# Swaps in an antibody Fv directed at a WYL domain protein

The target was a WYL domain-containing protein from Pseudomonadota, possibly a single domain of it.

Target sequence: MWMDTACDALAQGKVLELQYSGYSRCVEVHAVGISTKGNLVMRVWQIRGGSVSGEAVGWKLMNTDDASGAVILDEGSQAPRPGYKPGDRGMSSIRAEL

Starting Fv: VH: EVQLVESGAEVKKPGSSVKVSCKASGYTFSIGVLHWVRQAPGQGLEWMGGIASYSDTAYYAQKFQGRVTITADESTSTAYMELSSLRSEDTAVYYCARFPVVPRNPIGVWGQGTTVTVSS VL: QSALTQPASVSGSLGQSVTISCTGTSSDIGGNGRVSWYQQHPGKAPNLMIYESTRASGVSNRFSGSKSGNTASLTISGLQAEDEADYYCSSPLEGFIYVFGGGTKLTVL

The two are predicted to dock like this:
């Protein structure tokens, strides 16, 4: 469901907007896959929106259990952001990556 | 390093079909969309279609709708383009390619091309 | 399907600069379509030179790209003999649908 939309945003190089942990957020998807704990996750750089920690900008590993909605925006992604490493060590299986 | 290696040259008769393969190596096959582009002798590049292997969804240029079928086999990291009802004007080099999608460290990779000749 | 418009040919002398234009519509370049530029020597596959204004790895800084409105431009400075080739632009039209320009033959005099 939202995993396909996240992969499409990654593959189109576009920003993804979603609801996550009670906040609306805009993110740049870098990888989509399965975490080492078996969860469906995505490695993103949040460019704006809210956050539980108050850190509105930076790296996040987002879990499907905390996400709802997903819309691909016409805004272009500026990925990869500094610090991105292909083959994300937090994932046991990668469905799509930059 | 990402590499795309295509199947060998084909000589076909009008009315038949051709299936060109494109094997990816040096990266996870599910990354992005793999595109097919052809080039007739002395002519420009013409986008035919592509496939997002992660969703098994194919996209086609309107000109080729109904004659082209693009598929992928993730287990062998191979995509296929099949063009049916061949005509002499389908004589061309057929490329598979990955296009750049983000502006930082843009990556574009093309296969070596598969020559398809359609003659009676 | 719409195509991007390029001049059929351009020429320049060694050491000079040339600019190749690529004109589209609001559905591609004039929208948010990011432009790619490819160089193709005879008998070889196309090679990515520029994505928007960013050079692909290993591409000489003599190559630069820019975009304004519906038109993208590839500029080659300090023209050299090996720059003689065909040049193509491309842009997404929507989603994963792409279009190419008709190509421009660059002749180095």
């Amino acid at each position: 469901m939202w995993m396909d939309t996240a992969c499409d945003a990654l593959a189109q190089g576009k920003v993804l907007e979603l609801q996550y942990s009670g906040y609306s957020r805009c993110v740049e998807v870098h990888a989509v896959g399965i975490s080492t704990k078996g969860n469906l996750v995505m490695r993103v750089w949040q460019i704006r929106g809210g956050s539980v920690s108050g850190e509105a900008v930076g790296w996040k590993l987002m879990n499907t259990d905390d996400a709802s909605g997903a819309v691909i925006l016409d805004e272009g992604s500026q990925a990869p952001r500094p610090g991105y490493k292909p083959g994300d060590r937090g994932m046991s299986s990668i469905r799509a990556e930059l | 390093e990402v590499q795309l290696v295509e199947s060998g040259a084909e000589v076909k008769k009008p009315g038949s079909s051709v299936k060109v393969s494109c094997k990816a190596s040096g990266y996870t096959f599910s990354i992005g969309v793999l595109h097919w582009v052809r080039q007739a002798p002395g002519q420009g590049l013409e986008w035919m279609g592509g496939i997002a292997s992660y969703s098994d969804t194919a996209y086609y240029a309107q000109k080729f709708q109904g004659r082209v079928t693009i598929t992928a086999d993730e287990s062998t990291s191979t995509a296929y383009m099949e063009l049916s009802s061949l005509r002499s004007e389908d004589t061309a080099v057929y490329y598979c390619a990955r296009f750049p999608v983000v502006p930082r460290n843009p990556i574009g990779v093309w296969g070596q091309g598969t020559t398809v000749t359609v003659s009676s | 399907q719409s195509a991007l418009t390029q001049p059929a040919s351009v020429s320049g002398s060694l050491g000079q600069s040339v600019t190749i234009s690529c004109t589209g519509t609001s559905s591609d370049i004039g929208g948010n379509g990011r432009v790619s530029w490819y160089q193709q020597h005879p008998g070889k596959a196309p090679n990515l030179m520029i994505y928007e204004s960013t050079r692909a790895s290993g591409v000489s800084n003599r190559f630069s790209g820019s975009k304004s409105g519906n038109t993208a431009s590839l500029t080659i400075s300090g023209l050299q003999a090996e720059d003689e080739a065909d040049y193509y632009c491309s842009s997404p039209l929507e989603g994963f649908i792409y279009v190419f320009g008709g190509g421009t033959k660059l002749t180095v005099l």

The site spanned a target helix around D8 and A11, a loop from D74 to P82, and the C-terminal stretch from I94 to L98. Binder residues are marked VH or VL, and numbering is sequential along each chain. Nothing was assayed: all structures and effects on binding were predicted by a model. Each mutant was built on the baseline, the best design so far, initially the starting Fv.

## VH Y54V + P103Y

The VH Y54V + P103Y mutant was predicted to bind far more weakly than the baseline. VH Y54 had lain against target C7, D8, A11 and R95 and hydrogen-bonded to D8, whereas VH P103 only grazed the target loop. No reliable pose emerged. Valine's shorter reach or the added tyrosine's bulk could have been responsible.

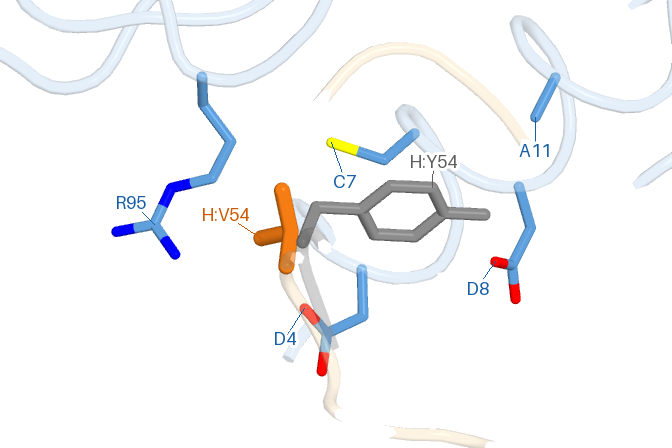
VH Y54V on the baseline pose near target D8, A11 and R95, with the old side chain gray, the new orange and target residues blue. Here and below, any dashes link polar atoms that lie close in one sampled model; a bond that most other predictions lack is treated as absent in the text.

## VH Y54K + VL N32Y + F96L

The VH Y54K + VL N32Y + F96L form gripped far less tightly in the model and could not be placed reliably. It removed two rings from the target helix, VL F96 having covered D8, A11 and Q12, and replaced the amide that hydrogen-bonded to target D74.

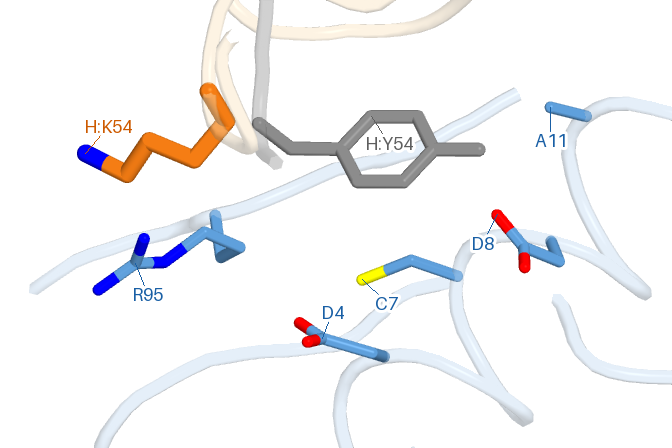
VH Y54K on the baseline pose near target D8, A11 and R95.

## VL N32Y + L93A + E94S

For VL N32Y + L93A + E94S, predicted binding was far worse and the pose uncertain. Only VL N32 had made steady contact, so losing its bond to target D74 was a plausible cause, although the other swaps might have reshaped CDR-L3.

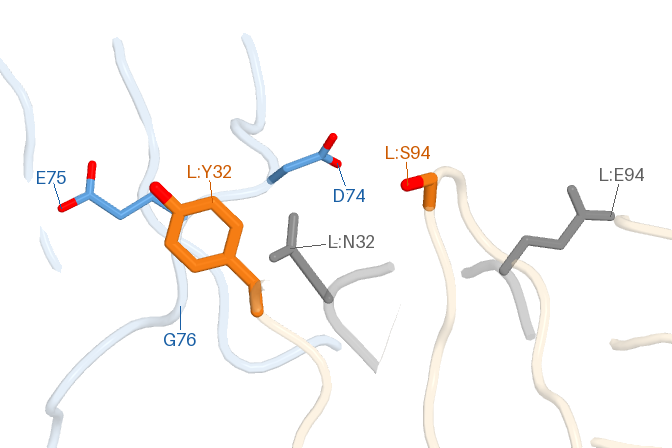
VL N32Y + E94S with target D74, E75 and G76.

## VH R104Y + VL N32D

VH R104Y + VL N32D was expected to associate far less readily, and its placement was unresolved. VH R104 had rested on target P80, close to the like-charged R81. Any relief from removing that charge may have been outweighed by setting an aspartate beside the acidic target D74.

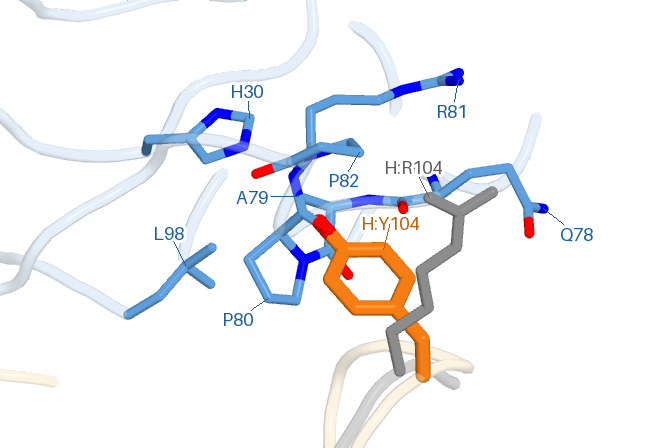
VH R104Y on the baseline pose near target P80 and R81.

## VL R34L

VL R34L was computed to bind far more weakly, with no dependable pose. The arginine had hydrogen-bonded to the backbone of target G13 and S77 and leaned on G76. Leucine's side chain donates no hydrogen bonds, which suggested that this bridge mattered.

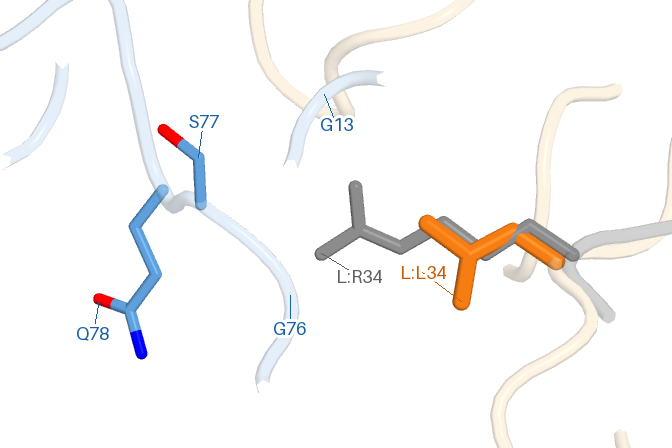
VL R34L with target G13, G76 and S77.

## VL N32D + R34F

The VL N32D + R34F form had a far looser predicted grip and no settled position. Phenylalanine could not supply the arginine's bonds to the target backbone, and aspartate risked repelling target D74.

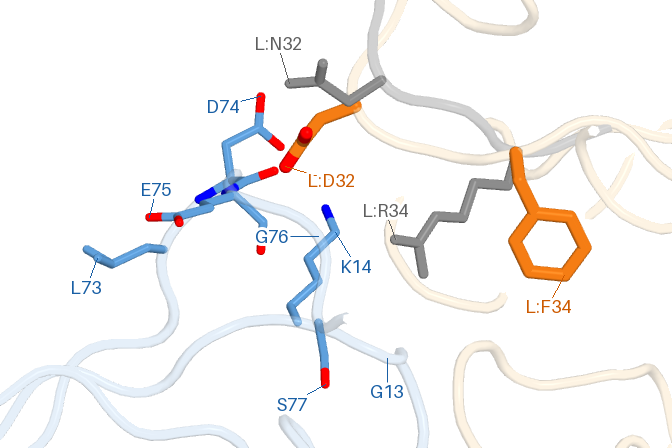
VL N32D + R34F on the baseline pose near target G13, D74 and S77.

## VH T28F

For VH T28F, predicted binding was about the same. The threonine had only brushed target E97, and phenylalanine found no lasting contact, consistent with a peripheral position. The swap was not kept.

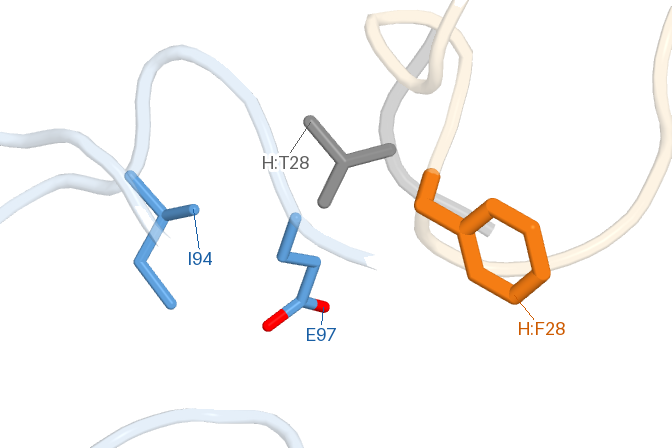
VH T28F with target I94 and E97.

## VH P103Y + VL F96H

VH P103Y + VL F96H associated far less readily in the model, which gave no trustworthy pose. The smaller, more polar histidine may have covered target D8, A11 and Q12 poorly, or losing proline may have loosened CDR-H3.

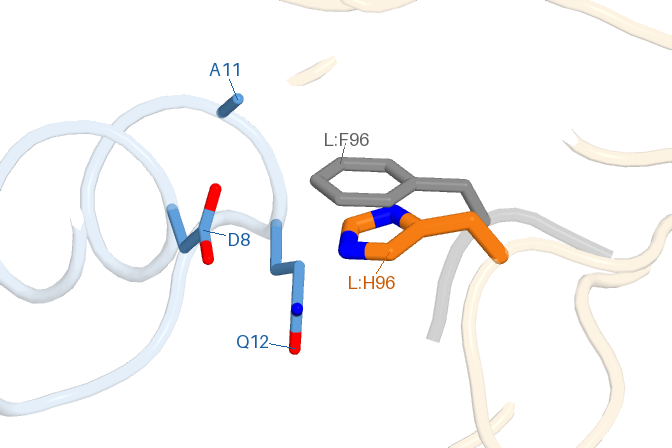
VL F96H on the baseline pose near target D8, A11 and Q12.

## VL R34Y

VL R34Y was predicted to bind far more weakly and was not reliably positioned. Tyrosine can donate a hydrogen bond, but its rigid ring apparently could not reproduce arginine's link between target G13 and S77.

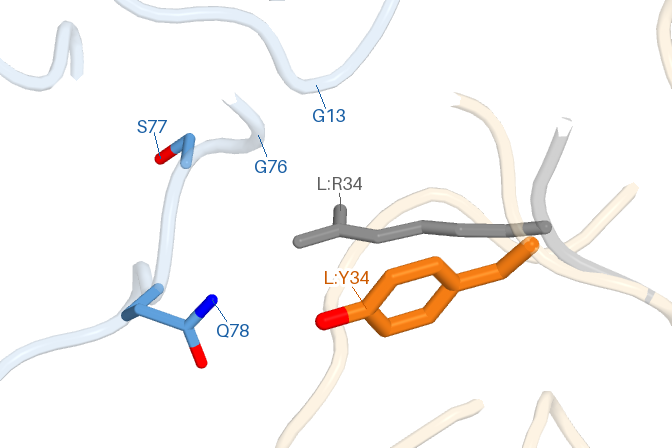
VL R34Y on the baseline pose near target G13, G76 and S77.

## VH S30T + V33P + A52K

The VH S30T + V33P + A52K form was predicted to grip more tightly and became the baseline. VH T30 kept the hydrogen bond to the target R95 backbone, and VH P33 sat against target A11, which valine had scarcely reached. VH K52 formed a salt bridge with target D8 where alanine had made no steady contact, while VH Y54 stopped packing against D8. Charge pairing and a closer fit probably helped, but no swap was isolated.

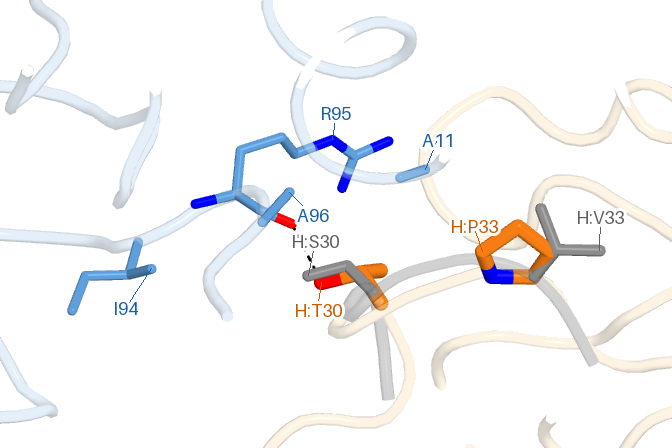
VH S30T + V33P with target A11 and R95.

## VH V101Y

For VH V101Y, computed binding was far worse than the new baseline's, and the pose was indeterminate. Valine had fitted against target A11, where a large ring probably lacked room.

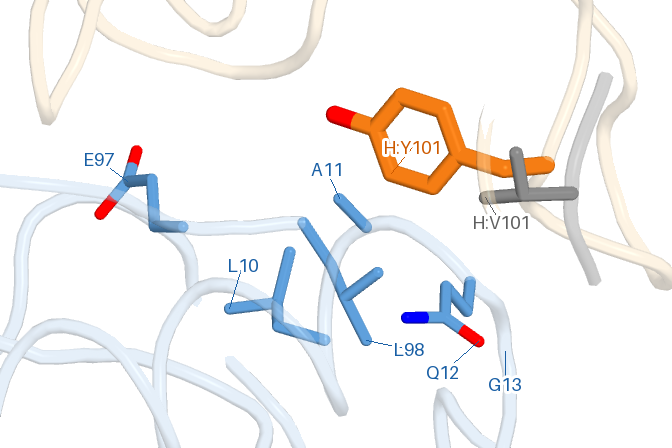
VH V101Y with target L10, A11 and L98.

## VH I31F + R104K + VL R34Y

VH I31F + R104K + VL R34Y was expected to associate far less readily. VH F31 extended packing from target E97 across I94, R95 and A96, and VH Y54 regained packing against target D8. However, VH K104 stayed against target P80 without the backbone hydrogen bond that arginine made in this baseline, and VL Y34 merely skimmed target S77. VL R34Y, already damaging alone, may have sufficed to explain the loss.

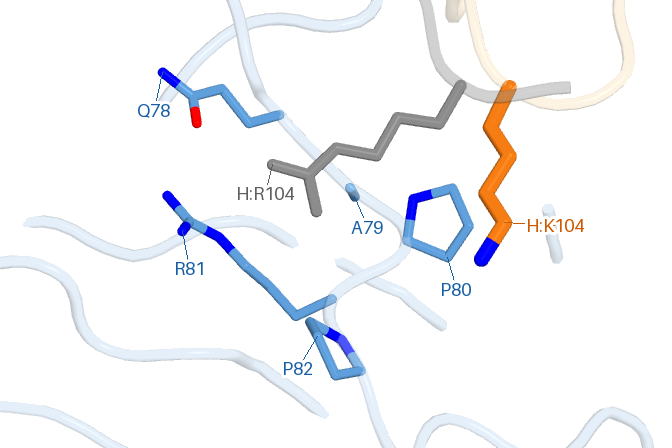
VH R104K with target P80 and R81.

## VH Y54I + V101Y

VH Y54I + V101Y bound far more weakly in the model, with no clear placement. Isoleucine lacked the hydroxyl for bonding to target D8, but its effect could not be separated from that of the already unfavorable VH V101Y.

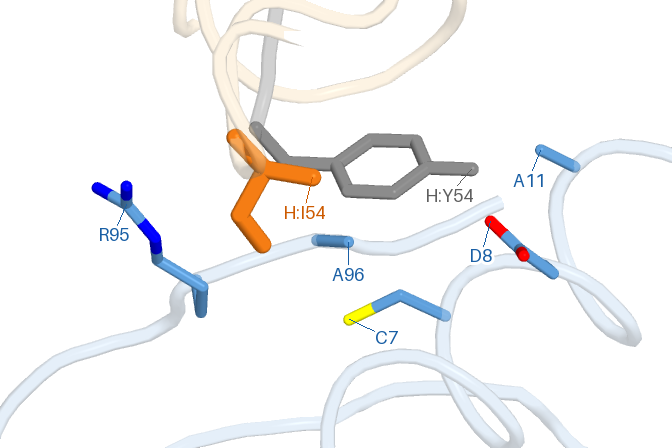
VH Y54I on the baseline pose near target C7, D8 and A11.

## VH P33G + Y54V

The VH P33G + Y54V form was predicted to grip far less tightly, and its geometry was uncertain. Both swaps shrank side chains that had covered target A11, and glycine may also have made CDR-H1 more flexible.

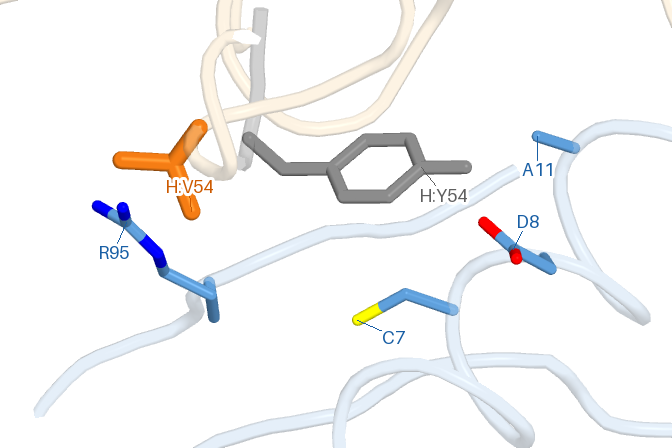
VH Y54V on the baseline pose near target C7, D8 and A11.

## VH T28F + R104E + VL G95Y

For VH T28F + R104E + VL G95Y, modelled binding was far worse, without a credible pose. Glutamate might have complemented target R81 but could not donate arginine's hydrogen bond to the P80 backbone. Tyrosine may have crowded target Q12, which VL G95 had lightly touched. VH T28F had earlier been neutral.

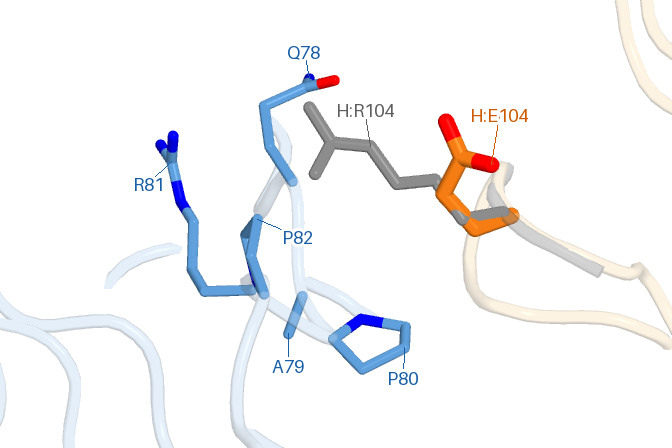
VH R104E with target P80 and R81.

## VH I31F + N105L

VH I31F + N105L was predicted to associate more readily and was carried forward. Where isoleucine had packed against target E97, VH F31 lay along the strand from I94 to E97. VH L105 replaced an asparagine without steady contacts and met target P80 and L98. Both plausibly buried more nonpolar surface, though neither was tested alone.

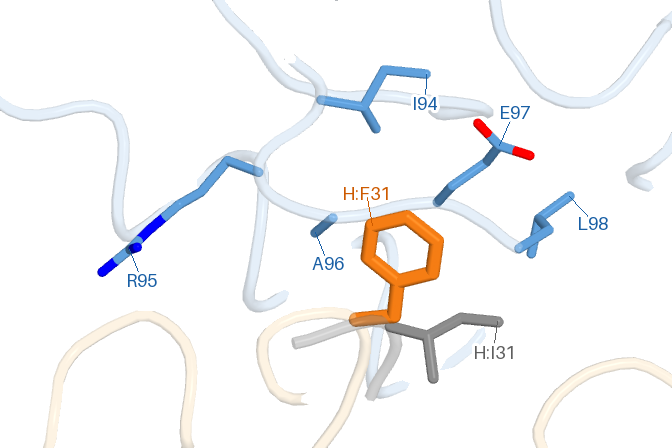
VH I31F with target I94 through L98.

## VH S53T

VH S53T was predicted to bind more strongly than the baseline and was kept. Serine had made no steady contact, and threonine only grazed target R95. Elsewhere, VL N32 recovered its hydrogen bond to target D74. The local contacts did not explain the gain.

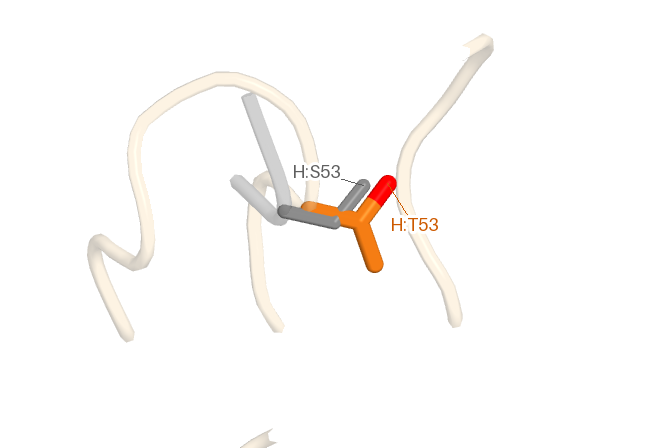
Close-up of VH S53T.

## The final design

The best design carried VH S30T + I31F + V33P + A52K + S53T + N105L with VL unchanged. It was predicted to bind far better than the start, through a confidently modelled interface.

Final Fv: VH: EVQLVESGAEVKKPGSSVKVSCKASGYTFTFGPLHWVRQAPGQGLEWMGGIKTYSDTAYYAQKFQGRVTITADESTSTAYMELSSLRSEDTAVYYCARFPVVPRLPIGVWGQGTTVTVSS VL: QSALTQPASVSGSLGQSVTISCTGTSSDIGGNGRVSWYQQHPGKAPNLMIYESTRASGVSNRFSGSKSGNTASLTISGLQAEDEADYYCSSPLEGFIYVFGGGTKLTVL

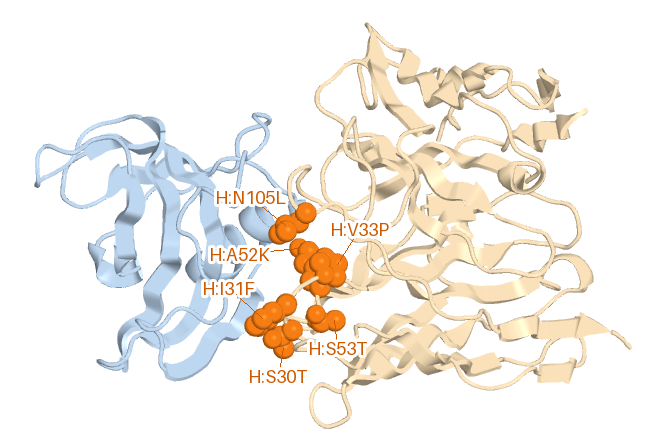
The final complex, with the target pale blue, the binder pale orange and changed side chains as orange spheres.

## What the predictions favored

At the target helix, the predictions favored aromatic rings at VH Y54 and VL F96, compact side chains at VH P33 and V101 against target A11, and a positive charge at VH K52 opposite target D8. Along the target strand, they favored a broad ring at VH F31 and a small hydrogen-bonding residue at VH T30, while framework VH E74 formed a salt bridge with target R95.

At the target loop, they favored arginines at VL 34 and VH 104 for bonding to backbone, and a neutral amide at VL N32 beside target D74. Aliphatic VH V102 and L105 covered the nonpolar patch of target A79, P80 and L98.

The clearest changes to avoid were replacing VL R34 with leucine or an aromatic residue and enlarging VH V101 to tyrosine. Every mutant altering VH Y54, P103 or R104, or VL N32 or F96, also had far weaker predicted binding. Those positions were changed only alongside others, so the case for preserving each was less direct.